The target is a bacterial VOC family protein.

Target sequence: MSSSVRFATTVIYVDDLVAAIEFYRQAAGLEPQFYDEAAGFAELGAEKRLALAAHRAGDLMMPGAYNQHGQRVSAVELAFYADDVPAAYHRAVAAGASPLTPPREMPWGQTVAYAQSPEGTILGFVTQMPEADGA

Starting binder sequence: MSIYKKILKTVANFLYDYAKSGKLNSKTVKKAKDMLKKLLKENGIKYTEEDVKDQIILIVFYVFIAR

Computed backbone of the complex, before any changes:
């Protein structure tokens, strides 16, 4: 149970956030609930289950692994919350996922890791924000 | 914890509070960016605009996902 995860959201990595927002508005009736160009991120629909991200975000989140030989490894990520990101990551790899970036701690205290499923989907694992008392 | 990490944690907590309350938007993201630059200057840490933009991308994404 220490490797347990909870689904957080789907992330679609896109060339042009504004164009993608408009596409999903027209194709599926989804309205952006959040969009910021500088952050390279948008959230679509009222249910907090679909996000769009710029390629720069992918490169920063998966340094050296998101773009390989001039090509992103996938357009789609499934993001999961995990209490123990190393355990969740190693469970995914043991089950057949390919490593992308091993567990690492972000400066503000969240731990993140990325693997790729056998069919090519990015699997992201992230802890919840730590308590504000970080001293 | 390095002063740099403390600065990033301060900015991340600022954004997380707004994300939890449903008030994360471009205005609060800009405030976070300005806060980051101010704190770096006050502590004598040199930065480029690109470094600041990259950190804001990371913080917003992970904070937003974690809410």
């Amino acid at each position: 149970m220490s490797s347990s995860v909870r689904f957080a959201t789907t992330v679609i990595y896109v060339d042009d956030l504004v164009a993608a927002i408009e596409f999903y508005r027209q194709a599926a009736g989804l309205e952006p609930q959040f969009y910021d160009e500088a952050a390279g991120f948008a959230e679509l629909g009222a249910e907090k289950r679909l996000a769009l991200a710029a390629h720069r975000a992918g490169d920063l989140m998966m340094p050296g692994a998101y773009n390989q030989h001039g090509q992103r490894v996938s357009a789609v990520e499934l993001a999961f919350y995990a209490d123990d990101v190393p355990a969740a990551y190693h469970r995914a790899v043991a089950a057949g996922a390919s490593p992308l970036t091993p567990p690492r701690e972000m400066p503000w205290g969240q731990t993140v890791a990325y693997a790729q499923s056998p069919e090519g989907t990015i699997l992201g694992f992230v802890t919840q924000m730590p308590e504000a008392d970080g001293a | 914890m390095s002063i740099y990490k403390k600065i990033l944690k301060t900015v991340a907590n600022f954004l997380y509070d707004y994300a939890k309350s449903g008030k994360l938007n471009s205005k609060t993201v800009k405030k976070a960016k300005d806060m980051l630059k101010k704190l770096l200057k006050e502590n004598g840490i040199k930065y480029t605009e690109e470094d600041v933009k990259d950190q804001i991308i990371l913080i917003v994404f992970y904070v937003f996902i974690a809410r």

Nothing here has been tested in an assay, and all structures and effects on binding are a model's predictions.

The binder's third helix holds D54, which pairs with target R56 and touches L60, and Y62, which lies among target M61, M106, W108, V112 and V126 and hydrogen-bonds to Y114 and Q110. What follows from D to F at position 54 and Y to M at position 62?

Predicted affinity falls sharply. F54 keeps L60 but cannot form the salt bridge, and M62 reaches less of the pocket and loses the hydrogen bonds. Either loss could be responsible, and the starting design remains the running best.

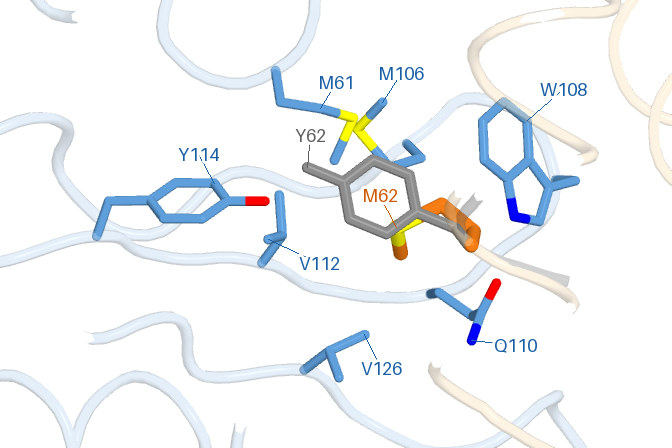
Y to M at position 62 near target M61, W108 and Y114, with the old side chain gray, the new one orange and target residues blue. Only one of the repeated predictions is pictured each time, with dashes for its possible hydrogen bonds; a bond that most other predictions lack is treated as absent in the text.

Further along that helix, binder F64 touches target F34, F41 and E43, while binder A66 meets target Q128 and M129. How do F to N at position 64 and A to Q at position 66 fare?

The pair is predicted to be tolerated, without gain. N64 retains only F41, while Q66 hydrogen-bonds to target Y81 and the backbone of T127 and M129. These bonds may offset the lost ring.

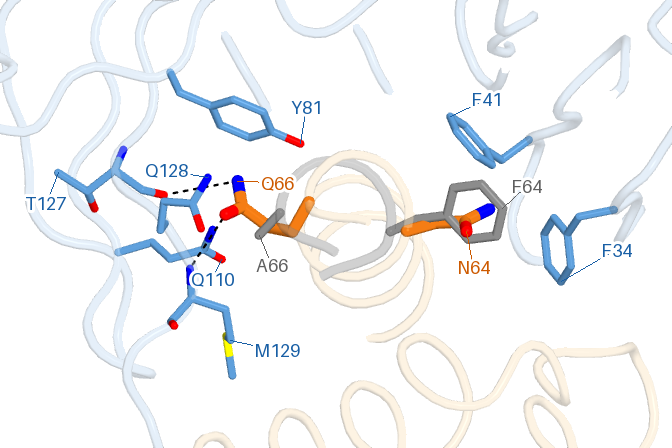
A to Q at position 66 and F to N at position 64, with target F34, F41, Y81 and M129.

Binder L24, in a loop, rests against target F34, and binder A66 against target Q128 and M129. What about L to M at position 24 with A to S at position 66?

This mutant comes out ahead in the prediction and becomes the running best. M24 keeps F34, and S66 stays beside M129 while hydrogen-bonding to target Q110. The new bond may help, though neither replacement is tried alone.

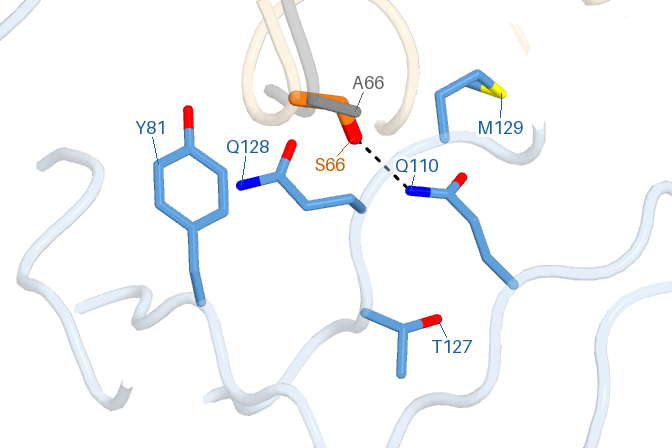
A to S at position 66, with target Y81, Q110 and M129.

In the third helix, binder L58 touches target L60, M61, M106 and W108, and binder S66 bonds to target Q110. What happens with L to D at position 58 and S to G at position 66?

The mutant is expected to be a much weaker binder. D58 keeps only M61, and G66 trades the Q110 bond for a backbone bond to target M129. A charge in this greasy patch is probably costly, and glycine may also loosen the helix.

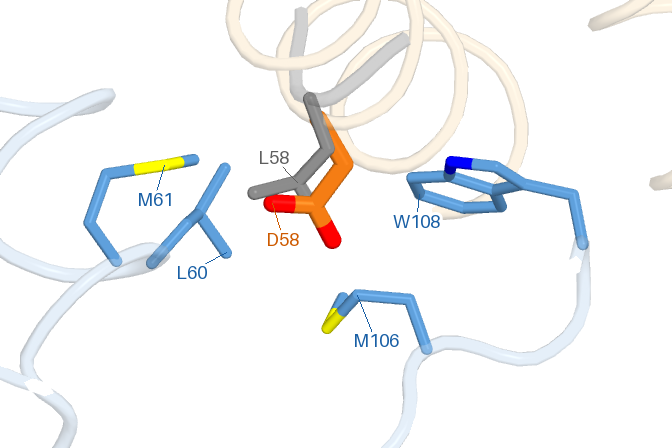
L to D at position 58, with target L60, M61, M106 and W108.

Binder D17, in the first helix, has no lasting target contact, while S26, in the second, hydrogen-bonds to target D36 and the backbone of Y35. Do D to E at position 17 and S to T at position 26 matter?

Predicted affinity is essentially unchanged. E17 also stays clear of the target, and T26 makes the same bonds, presumably because it retains a hydroxyl.

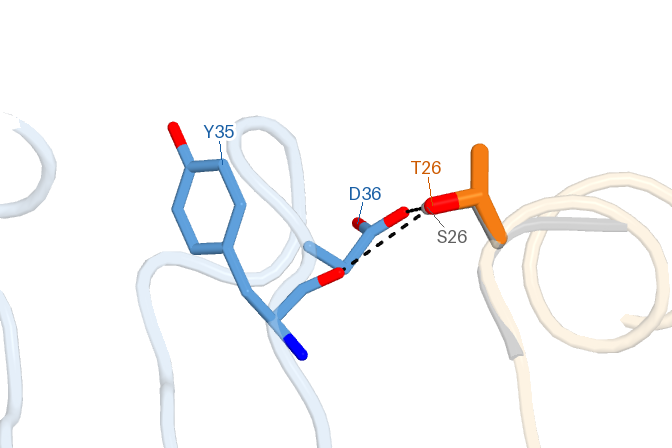
S to T at position 26, with target Y35 and D36.

Binder K5, in the first helix, lies against target P107, and binder V63, in the third, against target M129. Where do K to Q at position 5 and V to M at position 63 lead?

The mutant draws level in the prediction. Q5 keeps P107, suggesting that this contact needs no charge. M63 also reaches target W108, to no evident benefit.

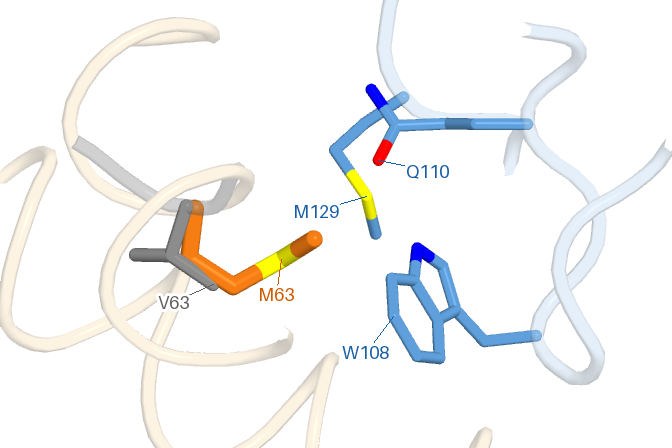
V to M at position 63, with target W108, Q110 and M129.

Binder N13, in the first helix, touches target A132, and binder F64 meets target F34, F41 and E43. What is the effect of N to A at position 13 and F to Y at position 64?

The replacements are predicted to be neutral together. Both keep their contacts, and Y64 adds a hydrogen bond to E43, perhaps worth little because water competes for the same groups.

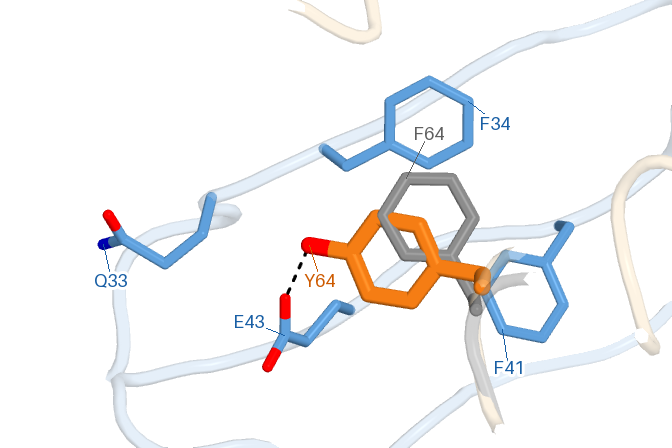
F to Y at position 64, with target F34, F41 and E43.

Binder Y16, in the first helix, leans on target M129, and binder F64 on target F34, F41 and E43. How does the design respond to Y to F at position 16 and F to L at position 64?

Predicted affinity holds steady. F16 keeps M129, and L64 keeps both target rings while losing E43. Neither the hydroxyl at 16 nor a ring at 64 seems necessary.

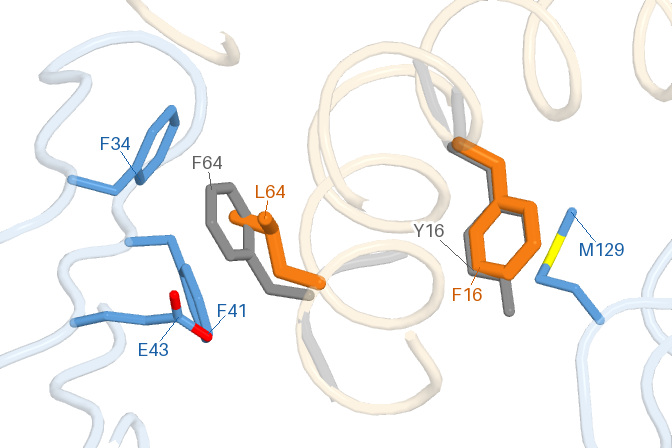
F to L at position 64 and Y to F at position 16, with target F34, F41, E43 and M129.

Binder S26 bonds to target Y35 and D36, while I57, in the binder's third helix, sits among target A39, R56, A57 and L60. What comes of S to K at position 26 and I to Y at position 57?

The combination is predicted to be severely damaging. K26 touches the same residues without the hydrogen bonds, Y57 extends to target G40, and binder V60 leaves target F34. Lost bonds, a bulky ring shifting the helix, or both could explain it.

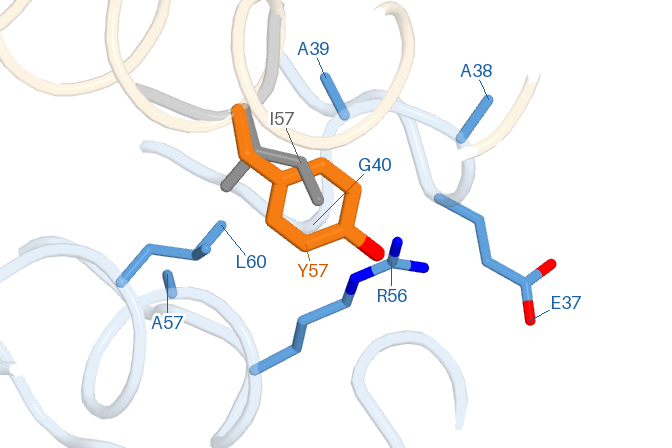
I to Y at position 57, with target A39, G40, R56, A57 and L60.

In the third helix, binder V60 touches target F34, A39 and F41, and binder Y62 fills the pocket by target W108, bonding to Y114. What do V to L at position 60 and Y to I at position 62 do?

The mutant comes out behind in the prediction. L60 on the binder keeps only F34, and I62 stays in the pocket but loses target Y114 and V126. Hydrophobic character alone seems insufficient, so shape and the hydroxyl may matter.

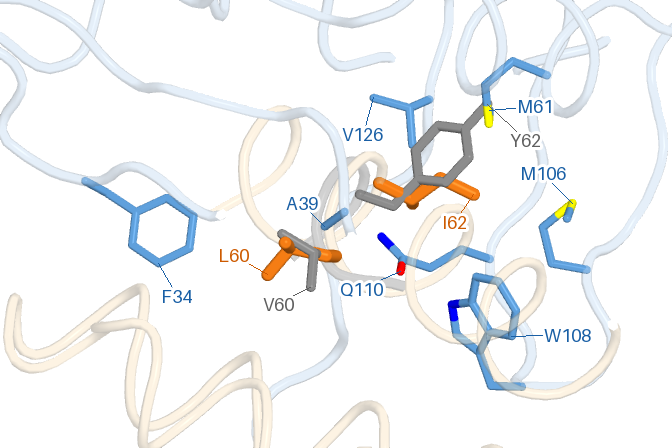
Y to I at position 62 and V to L at position 60, with target F34, A39, W108 and V126.

Binder V29, in the second helix, contacts target F34 and D36, and binder I65, in the third, contacts target T9. How do V to A at position 29 and I to N at position 65 compare with the running best?

Predicted affinity falls. A29 only grazes D36, and binder S26 loses its hydrogen bonds. N65 leaves T9 for target F41, with its backbone bonded to Y81. The smaller alanine may undermine the second helix's footing, though the polar asparagine could contribute.

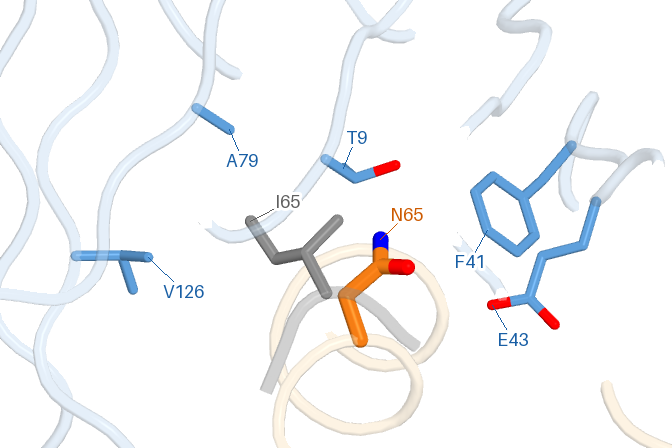
I to N at position 65, with target T9, F41 and V126.

Binder I57 lies by target A39, R56, A57 and L60, and binder Y62 by target M61, W108, V112, Y114 and V126. What results from I to N at position 57 and Y to E at position 62?

The mutant comes out far behind in the prediction. The model cannot place it reliably on the target, so its contacts are unknown. Plausibly, these largely nonpolar sites accommodate an amide and a carboxylate poorly.

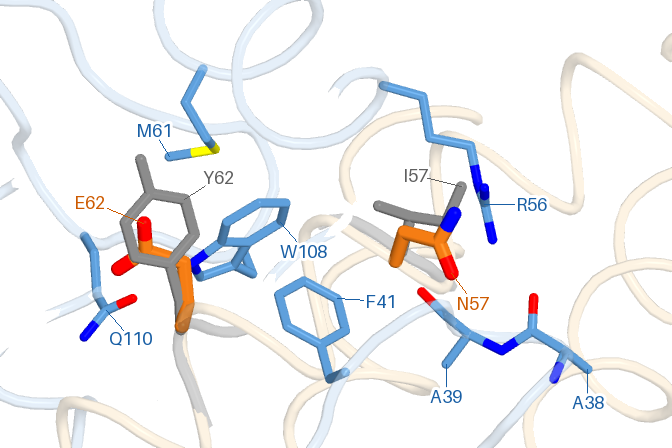
Y to E at position 62 and I to N at position 57, with target A39, R56, M61 and W108.

In the third helix, binder I59 touches target W108, and binder F61 touches target V11, F41, A53 and M61. What is expected of I to M at position 59 and F to T at position 61?

They are predicted to be tolerated. M59 keeps W108, and T61 retains only F41 and M61. Binder Y62 gains packing against target M106 and Y114, which may compensate.

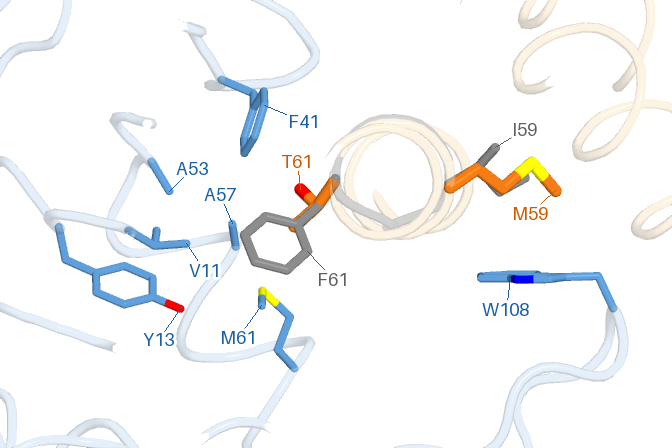
F to T at position 61 and I to M at position 59, with target V11, F41, M61 and W108.

Binder F61 meets target V11, F41, A53 and M61, while the terminal R67 pairs with target E43 close to the like-charged K48. How do F to I at position 61 and R to K at position 67 perform?

Predicted affinity hardly moves. I61 touches target F41, A57 and M61, again suggesting that the ring is dispensable. K67 preserves both the salt bridge and the proximity to K48.

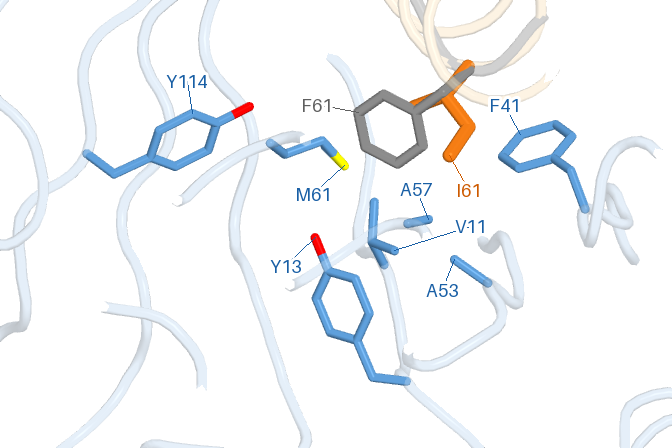
F to I at position 61, with target V11, F41, A57 and M61.

Binder V29 rests on target F34 and D36, and K53, in the binder's third helix, just brushes target A38. What follows from V to H at position 29 and K to Y at position 53?

A much weaker binder is expected. Y53 hydrogen-bonds to the backbone of A38, but H29 leaves F34 for target D36, A38 and A39, and binder S26 loses its bonds. Alanine at 29 came with the same losses, suggesting that valine's fit positions this helix.

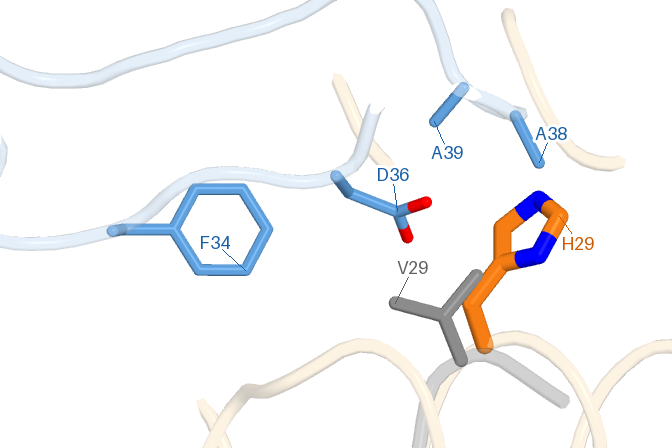
V to H at position 29, with target F34, D36, A38 and A39.

Binder K5 touches target P107, and binder V60 sits against target F34, A39 and F41. What happens with K to W at position 5 and V to M at position 60?

The pair is predicted to be damaging. W5 adds target M106, but M60 loses F41, and binder S26 loses its bond to target Y35. Leucine at 60 also lost F41, so longer side chains may fit poorly here, although tryptophan could share the blame.

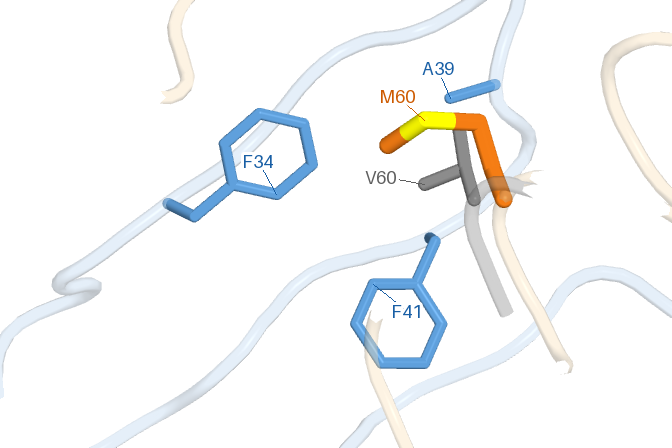
V to M at position 60, with target F34, A39 and F41.

Binder K9, in the first helix, touches target W108 and pairs with D133, and binder I59 also touches W108. How do K to R at position 9 and I to L at position 59 fare?

They are predicted to be advantageous, and this mutant becomes the running best. R9 gives up the salt bridge, but hydrogen-bonds to the backbone of W108 and lies against target P130. L59 keeps W108. Arginine's backbone bond or leucine's preference for helices may help, but their effects cannot be separated.

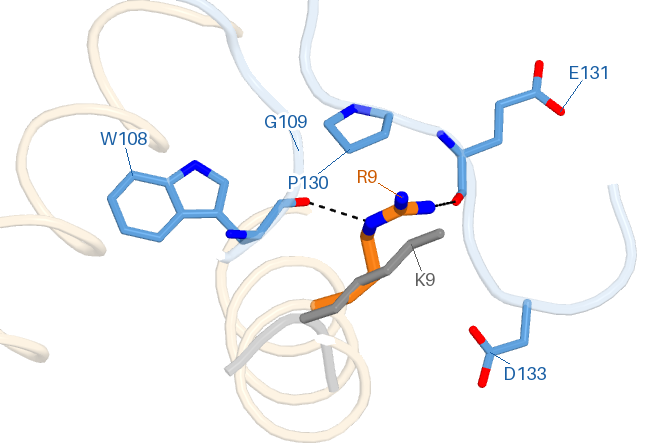
K to R at position 9, with target W108, P130 and D133.

Binder K37, in the second helix, makes no persistent target contact, while binder R67 meets target E43, K48 and Y81. What about K to V at position 37 and R to S at position 67?

The prediction is about even, and the running best stands. V37 stays off the target, and S67 hydrogen-bonds to K48. Losing the E43 salt bridge may be balanced by relief from repulsion with K48.

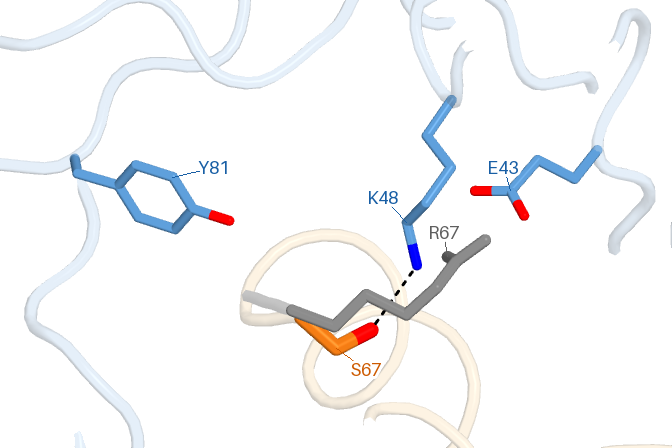
R to S at position 67, with target E43, K48 and Y81.

The best design overall carries K to R at position 9, L to M at position 24, I to L at position 59 and A to S at position 66. It is expected to be a stronger binder than the start, and its interface is modelled with confidence.

Final binder sequence: MSIYKKILRTVANFLYDYAKSGKMNSKTVKKAKDMLKKLLKENGIKYTEEDVKDQIILLVFYVFISR

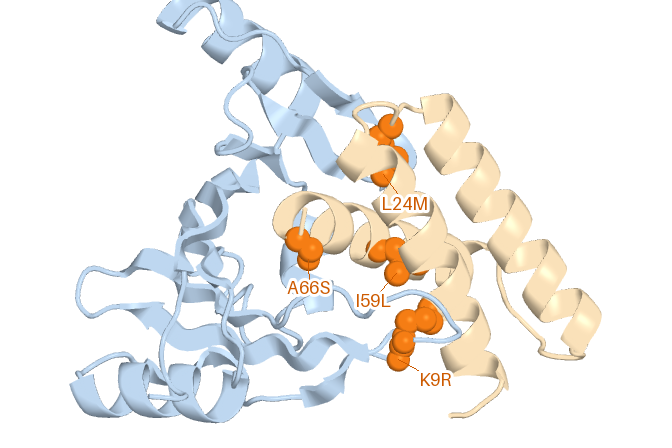
The final complex, with the target pale blue, the binder pale orange and side chains that differ from the start as orange spheres.

Since replacements come in pairs, preferences at single positions are inferences. The predictions favor a binder anchored by its third helix: tyrosine at 62 among target M61, W108 and Y114, isoleucine at 57 and leucine at 58 around target L60, and compact valine at 60 against target F34, A39 and F41. They also favor keeping D54 opposite target R56 and I65 against target T9, and placing serine at 66 beside target Q110.

On the flanks, they favor a small hydroxyl side chain at 26 for target Y35 and D36, valine at 29 and methionine at 24 by target F34, and arginine at 9 with leucine at 59 around target W108. Binder positions 61, 64 and 67 accept varied side chains despite touching the target. The predictions argue against polar or charged replacements at 57 and 58, extra bulk at 57 or 60, and any of the tried substitutes for V29 or Y62.